The surface this binder covers is a mostly helical patch near the C-terminal end of a DUF1896 domain-containing protein from Flavobacterium, where nonpolar side chains lie among polar and acidic ones. The binder is a nanobody, with loops CDR1, CDR2 and CDR3 set on a framework.

Target sequence: MEDLLKEKLWFYIIHNNPDLMFTLQEEYDVLGYLNEKVGSVKSLLEDMLSEDTPQYIIEEICLNILTEDLKPSRFIYLRSLLSEEFEKTYAAFQESGILTYEVINLIESCQPIFEAIGFTKENEEDPTLRNALIGQIADYLS

Starting nanobody: DVQLQESGGGLVQAGGSLRLSCAASGSILSFDVVGWWRQAPGKEREFVARIFDGEETKLADSVKGRFTISIDSAENTLALQMNRLKPEDTAVYYCFAINGGLYWGQGTQVTVSS

Backbone model:
């Protein structure tokens, strides 16, 4: 069960937080990270198993806990902005296979905005944040 | 397009004070965010302080209690008052603004000698 949770967590990171994926790979810390994270829910996992909780429910509850600190994702947010506001560029990046790398570069370019305004569940819909990021993406692409 | 120009950098002894100013081409009170970043040689840029919507201030933990950020609306300038300066505060200080995009000044050197 723990190995399945590590696999699913890694799959989540690859797709939702690839900037974290590259950092962990560069530091040779993928297995260490996954072990520590899944270890943090071991007690809850054992309790749910002792209560005969269905496996798909255990997976959902544990993965929600394990991914809580990975949200909101700067990668997903910037990719969505690019898709919505820069459709031609988004399509070109997809076609050439560089979309993920370009969005990771945008995270770095936008880092001062994320730091100065903040990026939390509470301000995901803040038009000041959105407009600043759109402006910075436009500057990056020019 | 927003243009920003820093002034007030220089050499100062540890424990001393320095006041940086940033002049803007547009009304500073109309910007979403104005503030300061710094970069020491061979290090990544570091957030220092900012004012959100002309009212809400935030300072980095490393400068809380020592630095103060303010707007002078009459002069249309952003200021950073730096007190009890340490050698670790040595950096190029950049004024920045967020107003539909991110804008930077050219930077001013602050050097704190021990």
């Amino acid at each position: 069960m723990e190995d399945l949770l590590k696999e699913k967590l890694w799959f989540y990171i690859i797709h939702n937080n690839p900037d974290l994926m590259f950092t962990l790979q560069e530091e040779y810390d993928v297995l260490g990270y996954l072990n520590e994270k899944v270890g943090s829910v071991k007690s809850l996992l054992e309790d749910m198993l002792s209560e005969d909780t269905p496996q798909y429910i255990i997976e959902e509850i544990c993965l929600n806990i394990l991914t809580e600190d990975l949200k909101p994702s700067r990668f997903i947010y910037l990719r969505s902005l690019l898709s919505e506001e820069f459709e031609k560029t988004y399509a070109a990046f997809q076609e050439s296979g560089i979309l993920t790398y370009e969005v990771i570069n945008l995270i770095e370019s936008c880092q001062p905005i994320f730091e100065a305004i903040g990026f939390t569940k509470e301000n995901e819909e803040d038009p000041t944040l959105r407009n600043a990021l759109i402006g910075q993406i436009a500057d990056y692409l020019s | 397009d927003v243009q920003l120009q820093e002034s007030g950098g220089g050499l100062v002894q540890a424990g001393g004070s320095l006041r940086l100013s940033c002049a803007a081409s547009g009304s500073i009170l109309s910007f979403d965010v104005v503030g300061w970043w710094r970069q020491a040689p061979g290090k990544e840029r570091e957030f220092v302080a900012r004012i959100f919507d002309g009212e809400e201030t935030k300072l980095a933990d490393s400068v809380k209690g020592r630095f103060t950020i303010s707007i002078d609306s009459a002069e249309n300038t952003l200021a950073l008052q730096m007190n009890r300066l340490k050698p670790e505060d040595t950096a190029v200080y950049y004024c920045f603004a967020i107003n539909g995009g991110l804008y930077w000044g050219q930077g001013t050197q602050v050097t704190v000698s021990s």

Every structure and outcome here is a prediction, with no measured affinity behind it. Residues are numbered sequentially along each chain, not by an antibody scheme. Each mutant carries substitutions in the nanobody and is built on, and compared with, the best design so far, initially the starting one.

What does p.Phe96Ala do, given that this CDR3 ring rests on the target's Ala116? Predicted affinity is higher, and the substitution is kept. Ala96 makes no lasting contact, but the binder's Trp37 trades target Glu115 for Ala116, while the binder's Lys58 loses its salt bridge to Glu115. Removing the ring may let the framework settle closer against the helix.

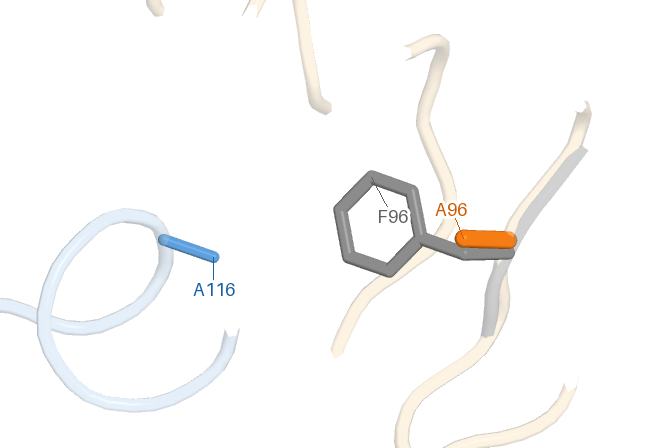
The site of p.Phe96Ala beside target Ala116, with the old side chain gray, the new one orange and target residues blue. These views use one predicted model apiece and draw its polar contacts as dashes; some don't hold up in repeat predictions, and the text doesn't count them.

Gly100 in CDR3 only grazes the target's Asn131, Ala132, Gly135 and Gln136, so what follows from p.Gly100Trp? The modelled interface improves, and Trp100 is carried forward. Its ring lies against target Asn131 and Ile134, and its neighbours Asn99 and Gly101 gain backbone-to-backbone hydrogen bonds with target Ala132, although the binder's Ile98 leaves target Ile117. The broad ring probably covers unused surface and steadies the loop.

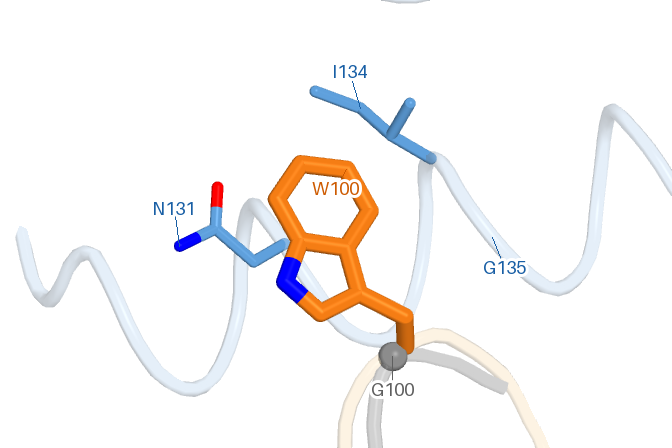
A close view of p.Gly100Trp with target Asn131, Ile134 and Gly135.

Gly101 now bonds to the backbone of target Ala132, while Leu102 touches target Pro112 and Ile113 and hydrogen-bonds through its backbone to Gln136. How does p.Gly101Ser + p.Leu102Asn fare? By the model, this mutant is far less likely to bind. No reliable binding arrangement emerges. Serine could crowd a close backbone approach, and asparagine brings a polar group to a nonpolar spot, but the pair cannot separate these effects.

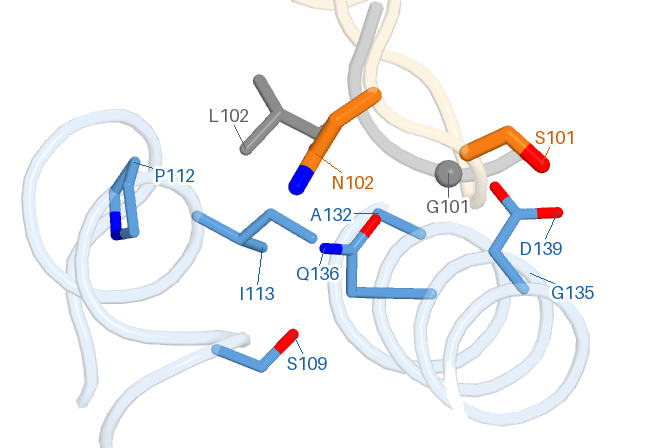
An overlay of p.Gly101Ser + p.Leu102Asn on the earlier pose, near target Pro112, Ile113, Ala132 and Gln136.

In CDR2, Arg50 lies against target Ala116 and hydrogen-bonds to its backbone, and Phe52 covers target Ile117 and Thr128. What comes of p.Arg50Tyr + p.Phe52Tyr? Predicted affinity is much lower, and the binder cannot be placed with confidence. A rigid tyrosine may fail to reproduce arginine's bond, or the added hydroxyl at 52 may fit poorly.

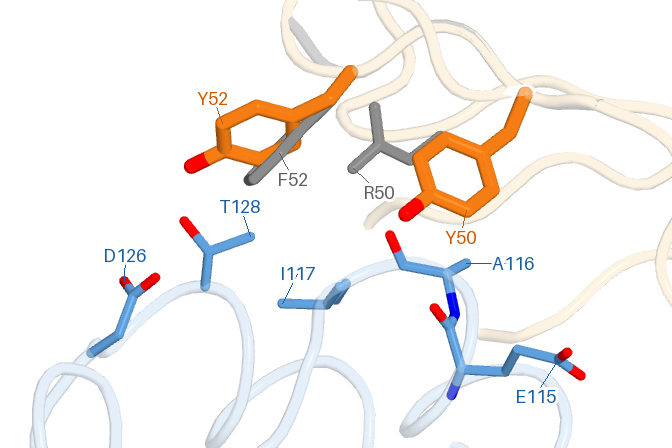
An overlay of p.Arg50Tyr + p.Phe52Tyr on the earlier pose, near target Ala116, Ile117 and Thr128.

What about p.Asp32Pro + p.Leu102Ile, where Asp32 in CDR1 touches target Thr128, and Leu102 meets target Pro112, Ile113 and Gln136? The model makes this mutant more likely to bind, so both substitutions stay. Pro32 still touches Thr128, Ile102 keeps the backbone bond to Gln136 without leucine's steady packing, and the salt bridge from Lys58 to target Glu115 returns. Proline may stiffen CDR1 and removes a negative charge near an acidic target, but neither substitution can be credited alone.

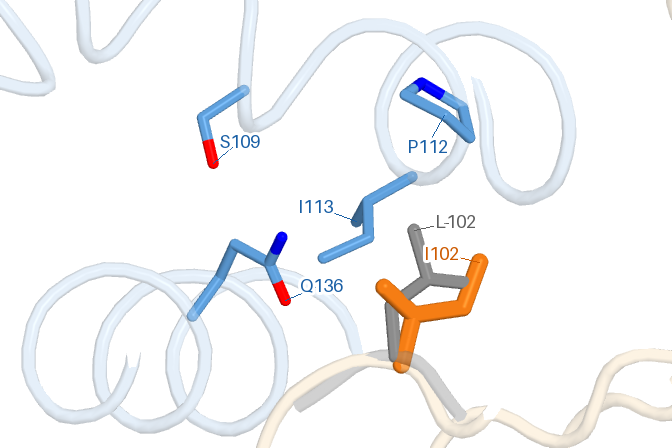
The p.Leu102Ile site with target Ser109, Pro112, Ile113 and Gln136.

With the backbones of Gly101 and Ile102 bonded to target Ala132 and Gln136 respectively, what is the effect of p.Gly101Ser + p.Ile102Leu? The modelled interface deteriorates sharply, leaving no dependable pose. Leucine served at 102 in earlier designs, so suspicion falls on the serine.

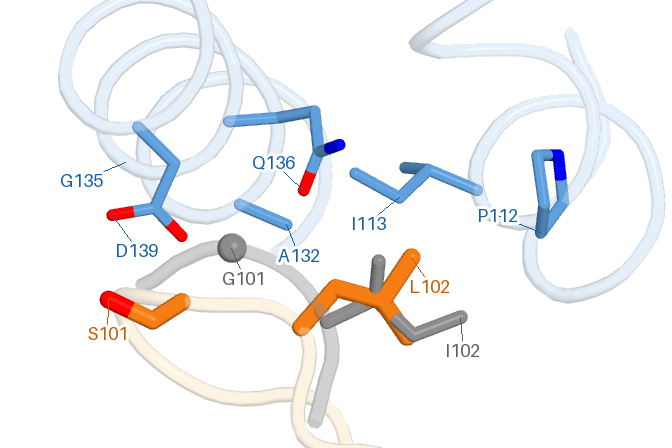
A close view of p.Gly101Ser + p.Ile102Leu with target Pro112, Ile113, Ala132 and Gln136.

How does p.Gly101Asp behave on its own, at the glycine that bonds to target Ala132? Predicted affinity is far lower, with no trustworthy placement of the binder. This time position 101 alone is responsible. Since both serine mutants also fared badly, the likely reason is that the loop needs glycine's small size or its freedom of backbone angles.

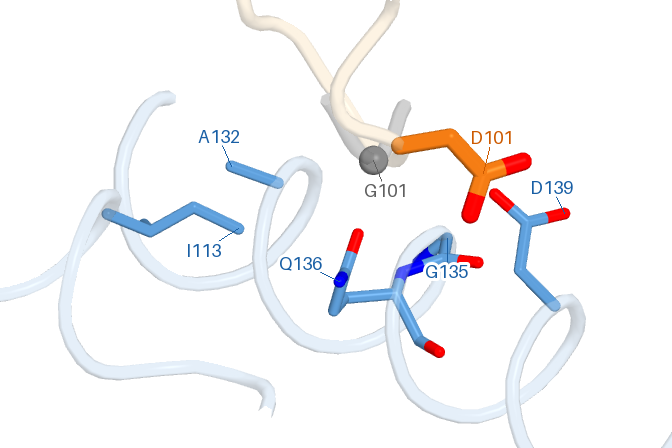
An overlay of p.Gly101Asp on the earlier pose, near target Ala132, Gly135, Gln136 and Asp139.

Ile28 in CDR1 has no regular partner on the target, so what does p.Ile28Leu bring? Predicted affinity is essentially unchanged, and Ile28 stays. Leucine also makes no regular contact, so swapping these similar side chains presumably leaves the interface undisturbed.

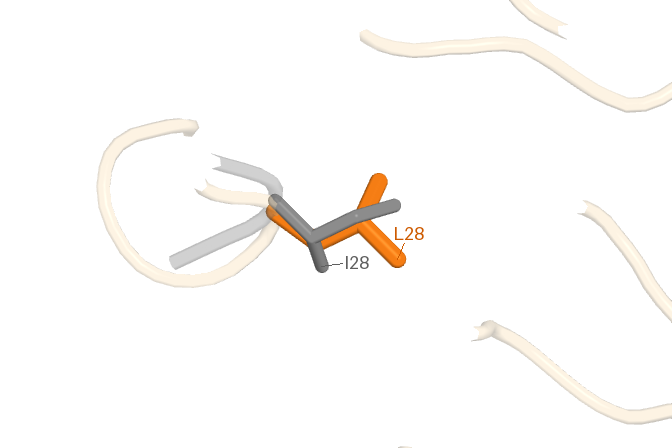
The p.Ile28Leu site, with no target residue near enough to draw.

Val33 in CDR1 leans on target Ile117, and Ile98 in CDR3 on target Ile113. What happens with p.Val33Leu + p.Ile98Leu? The mutant is much less likely to bind, by the model. Leu33 adds target Ala116 and Leu98 adds Ile117, but the binder's Phe52 loses Ile117 and Lys58 loses its salt bridge. One or both leucines may crowd out their neighbours: new contacts need not mean a better fit.

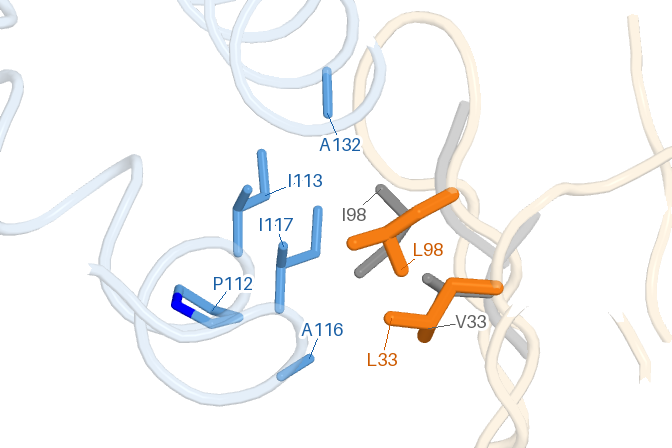
A close view of p.Val33Leu + p.Ile98Leu with target Ile113, Ala116 and Ile117.

Ile102 bonds to target Gln136 through its backbone, so what should be expected of p.Ile102Ser? The modelled interface deteriorates badly, and no convincing pose is found. Serine has the same backbone, so that bond alone does not explain the result. A sizeable nonpolar side chain may be needed to shield the area by target Pro112 and Ile113, or to shape the loop.

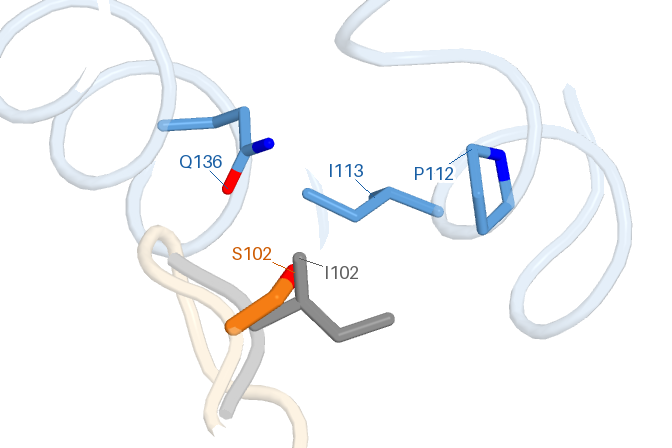
An overlay of p.Ile102Ser on the earlier pose, near target Pro112, Ile113 and Gln136.

Where does p.Arg50Ile lead, replacing the arginine that touches target Ala116 and bonds to its backbone? Predicted affinity is lower. The binder adopts a different pose, with Ile50 against target Ile61. Isoleucine's side chain cannot donate a hydrogen bond, which suggests that arginine's bond helps hold the original orientation.

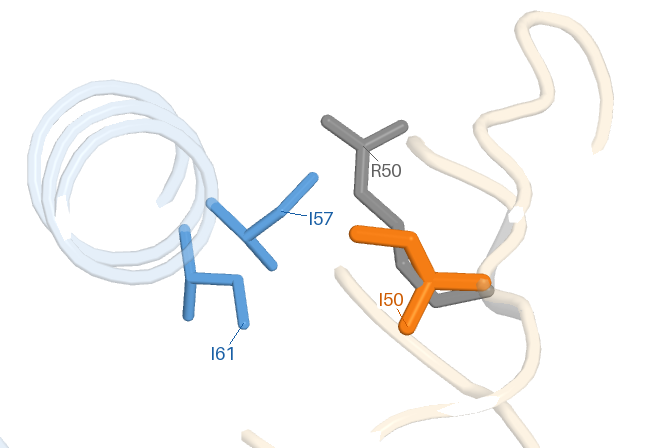
An overlay showing p.Arg50Ile with target Ile57 and Ile61.

What results from p.Arg50Tyr + p.Gly101Asp, at the residues bonded to the backbones of target Ala116 and Ala132 respectively? The model rates binding as far less likely and settles on no clear arrangement. Asp101 already does this much damage alone, so the mutant says little about Tyr50.

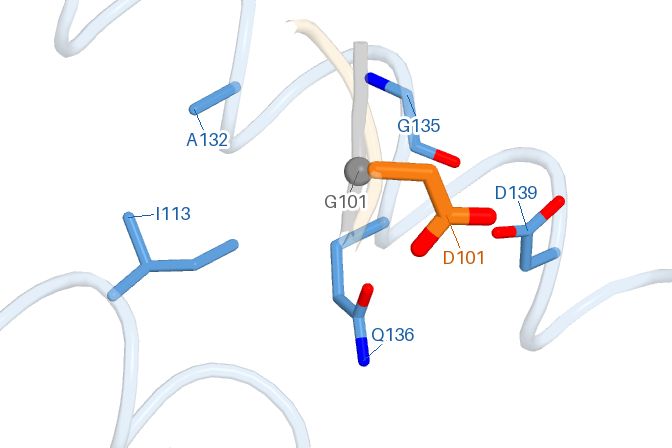
An overlay of the p.Gly101Asp site on the earlier pose, near target Ala132, Gly135 and Gln136.

Trp100 spans target Asn131 and Ile134, so how does p.Trp100Gln compare? The modelled interface deteriorates. Glutamine keeps the contact with Asn131 but loses Ile134. As glycine also did less well than tryptophan, the benefit probably comes from a large nonpolar face that reaches the isoleucine.

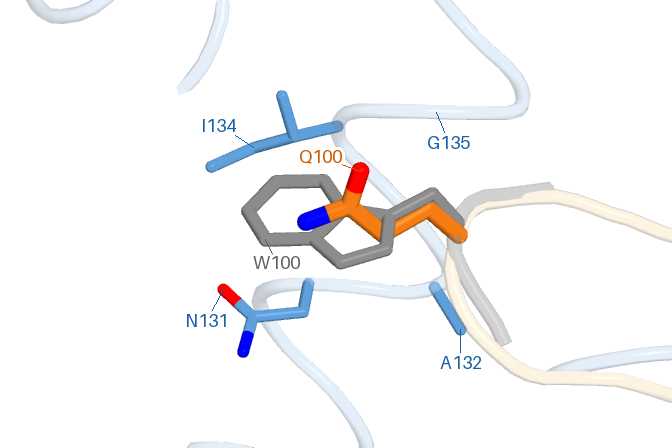
A close view of p.Trp100Gln with target Asn131, Ala132, Ile134 and Gly135.

Lys58 in CDR2 forms a salt bridge with target Glu115 and hydrogen-bonds to its backbone, while Ile98 sits on target Ile113. What does p.Lys58Leu + p.Ile98Lys produce? Binding is less likely, by the model. The nanobody changes pose, placing Leu58 on the target's Tyr101 and Lys98 on the target's Gln25. Losing the charge pair, putting a charge against nonpolar Ile113, or both could explain the move.

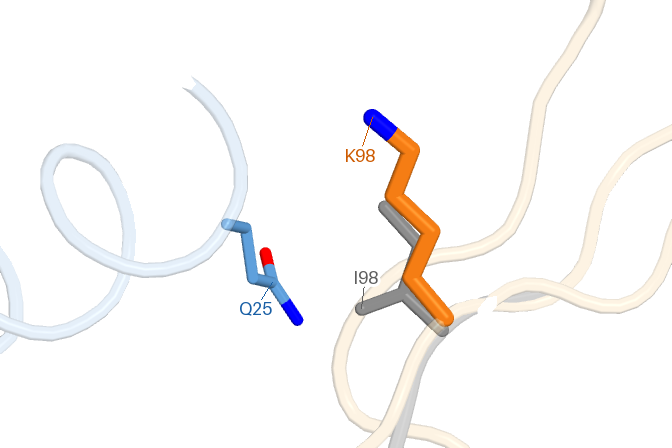
An overlay showing p.Ile98Lys with target Gln25.

What does p.Ile102Glu do at the residue whose backbone bonds to target Gln136? Predicted affinity is much lower, and the binder has no well-defined position. A carboxylate would be costly to bury beside target Pro112 and Ile113. Together with the serine result, this suggests that position 102 needs nonpolar character, whether the alternative is small or long.

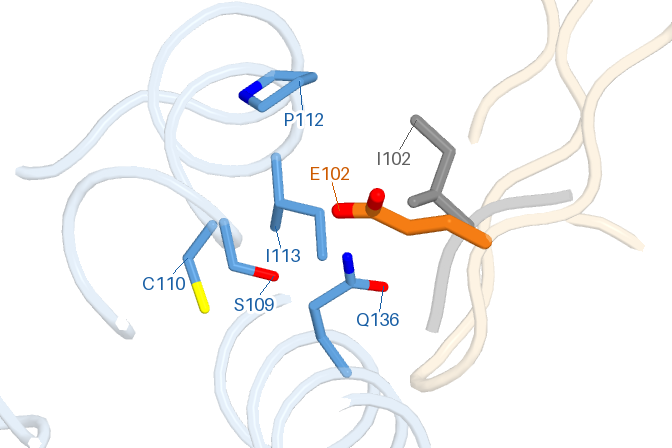
An overlay of p.Ile102Glu on the earlier pose, near target Ser109, Pro112, Ile113 and Gln136.

Lys58 pairs with target Glu115, and Asn99 bonds backbone to backbone with target Ala132. How does p.Lys58Glu + p.Asn99Thr turn out? Predicted affinity is lower. Thr99 preserves the backbone bond, but Glu58 has no lasting target contact, and a new hydrogen bond from the binder's Trp37 to Glu115 does not make up the difference. Facing one acid with another is the likelier cause, though neither substitution is tested alone.

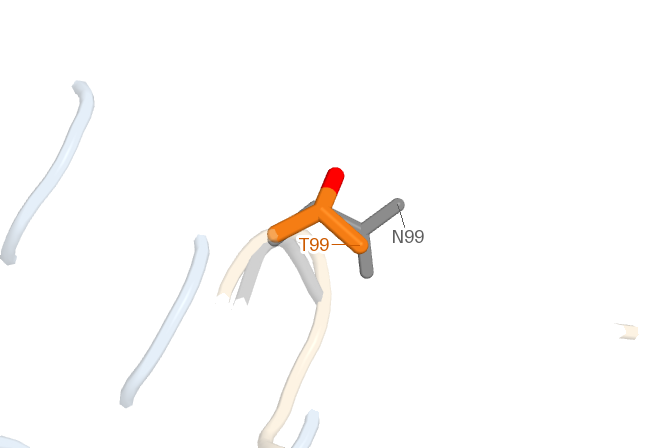
The p.Asn99Thr site, with no target residue near enough to draw.

Taken by itself, what does p.Arg50Tyr do at the arginine bonded to the backbone of target Ala116? The modelled interface deteriorates severely, with no credible pose. Tyr50 alone is therefore enough to account for the earlier result with Tyr52. Since isoleucine also did worse, the site appears to favor arginine's long, flexible reach and its hydrogen-bonding tip.

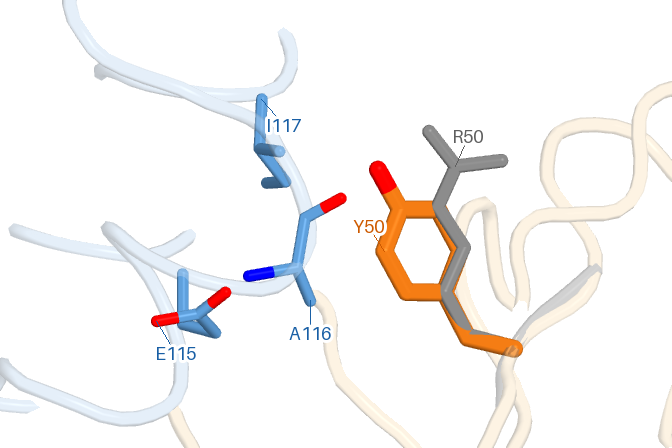
An overlay of p.Arg50Tyr on the earlier pose, near target Glu115, Ala116 and Ile117.

Phe52 lies across target Ile117 and Thr128, so what is the outcome of p.Phe52Gln? By the model, binding is about as likely as before, and Phe52 is retained. Gln52 only brushes target Ala116, Ile117, Asp126 and Thr128, while the binder's Phe47 gains contact with Ala116. Either the ring contributes little or that new contact offsets its loss.

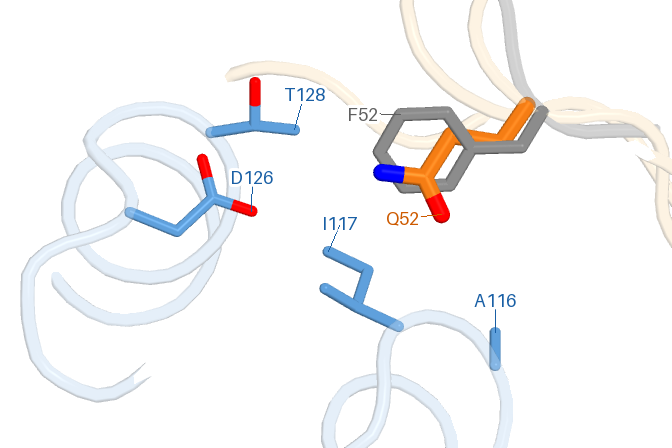
A close view of p.Phe52Gln with target Ala116, Ile117, Asp126 and Thr128.

The best design overall carries p.Asp32Pro + p.Phe96Ala + p.Gly100Trp + p.Leu102Ile. Its interface is modelled with confidence, and it is predicted to be far more likely to bind than the starting nanobody.

Final sequence: DVQLQESGGGLVQAGGSLRLSCAASGSILSFPVVGWWRQAPGKEREFVARIFDGEETKLADSVKGRFTISIDSAENTLALQMNRLKPEDTAVYYCAAINWGIYWGQGTQVTVSS

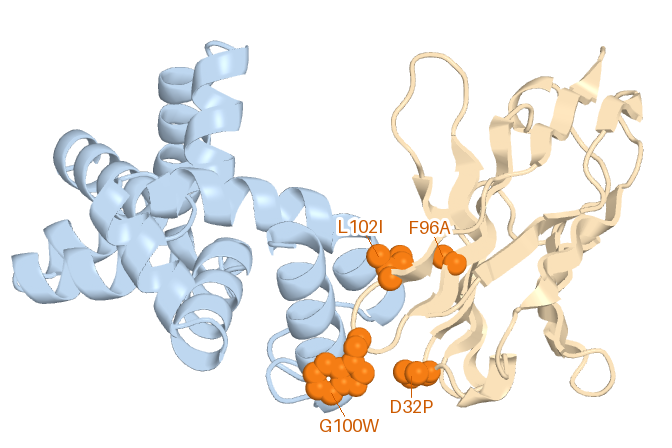
The whole final complex, with the target pale blue, the binder pale orange and the side chains that differ from the start as orange spheres.

On this target, the predictions favor a binder that grips two helical stretches. Along target Pro112 to Ile117, they favor Arg50 bonding to the backbone of Ala116 and, on evidence from paired substitutions only, a positive Lys58 facing Glu115. The binder's Val33, Trp37, Phe47, Ile98 and Trp104 supply the surrounding nonpolar packing, and a small alanine at 96 does better than phenylalanine.

Along target Asn131 to Gln136, they favor a close-lying CDR3, with backbone bonds from 99 and 101 to Ala132 and from 102 to Gln136. That calls for a broad tryptophan at 100 reaching target Ile134, glycine at 101, and isoleucine or leucine at 102. Pro32 against target Thr128 is supported only together with Ile102, while positions 28 and 52 each tolerate the single substitution tried.

The predictions argue against giving 101 a side chain, putting a polar or acidic residue at 102, shrinking Trp100, replacing Arg50 with tyrosine or isoleucine, and placing leucines at both 33 and 98. More tentatively, they also argue against an acid at 58 or a charge at 98.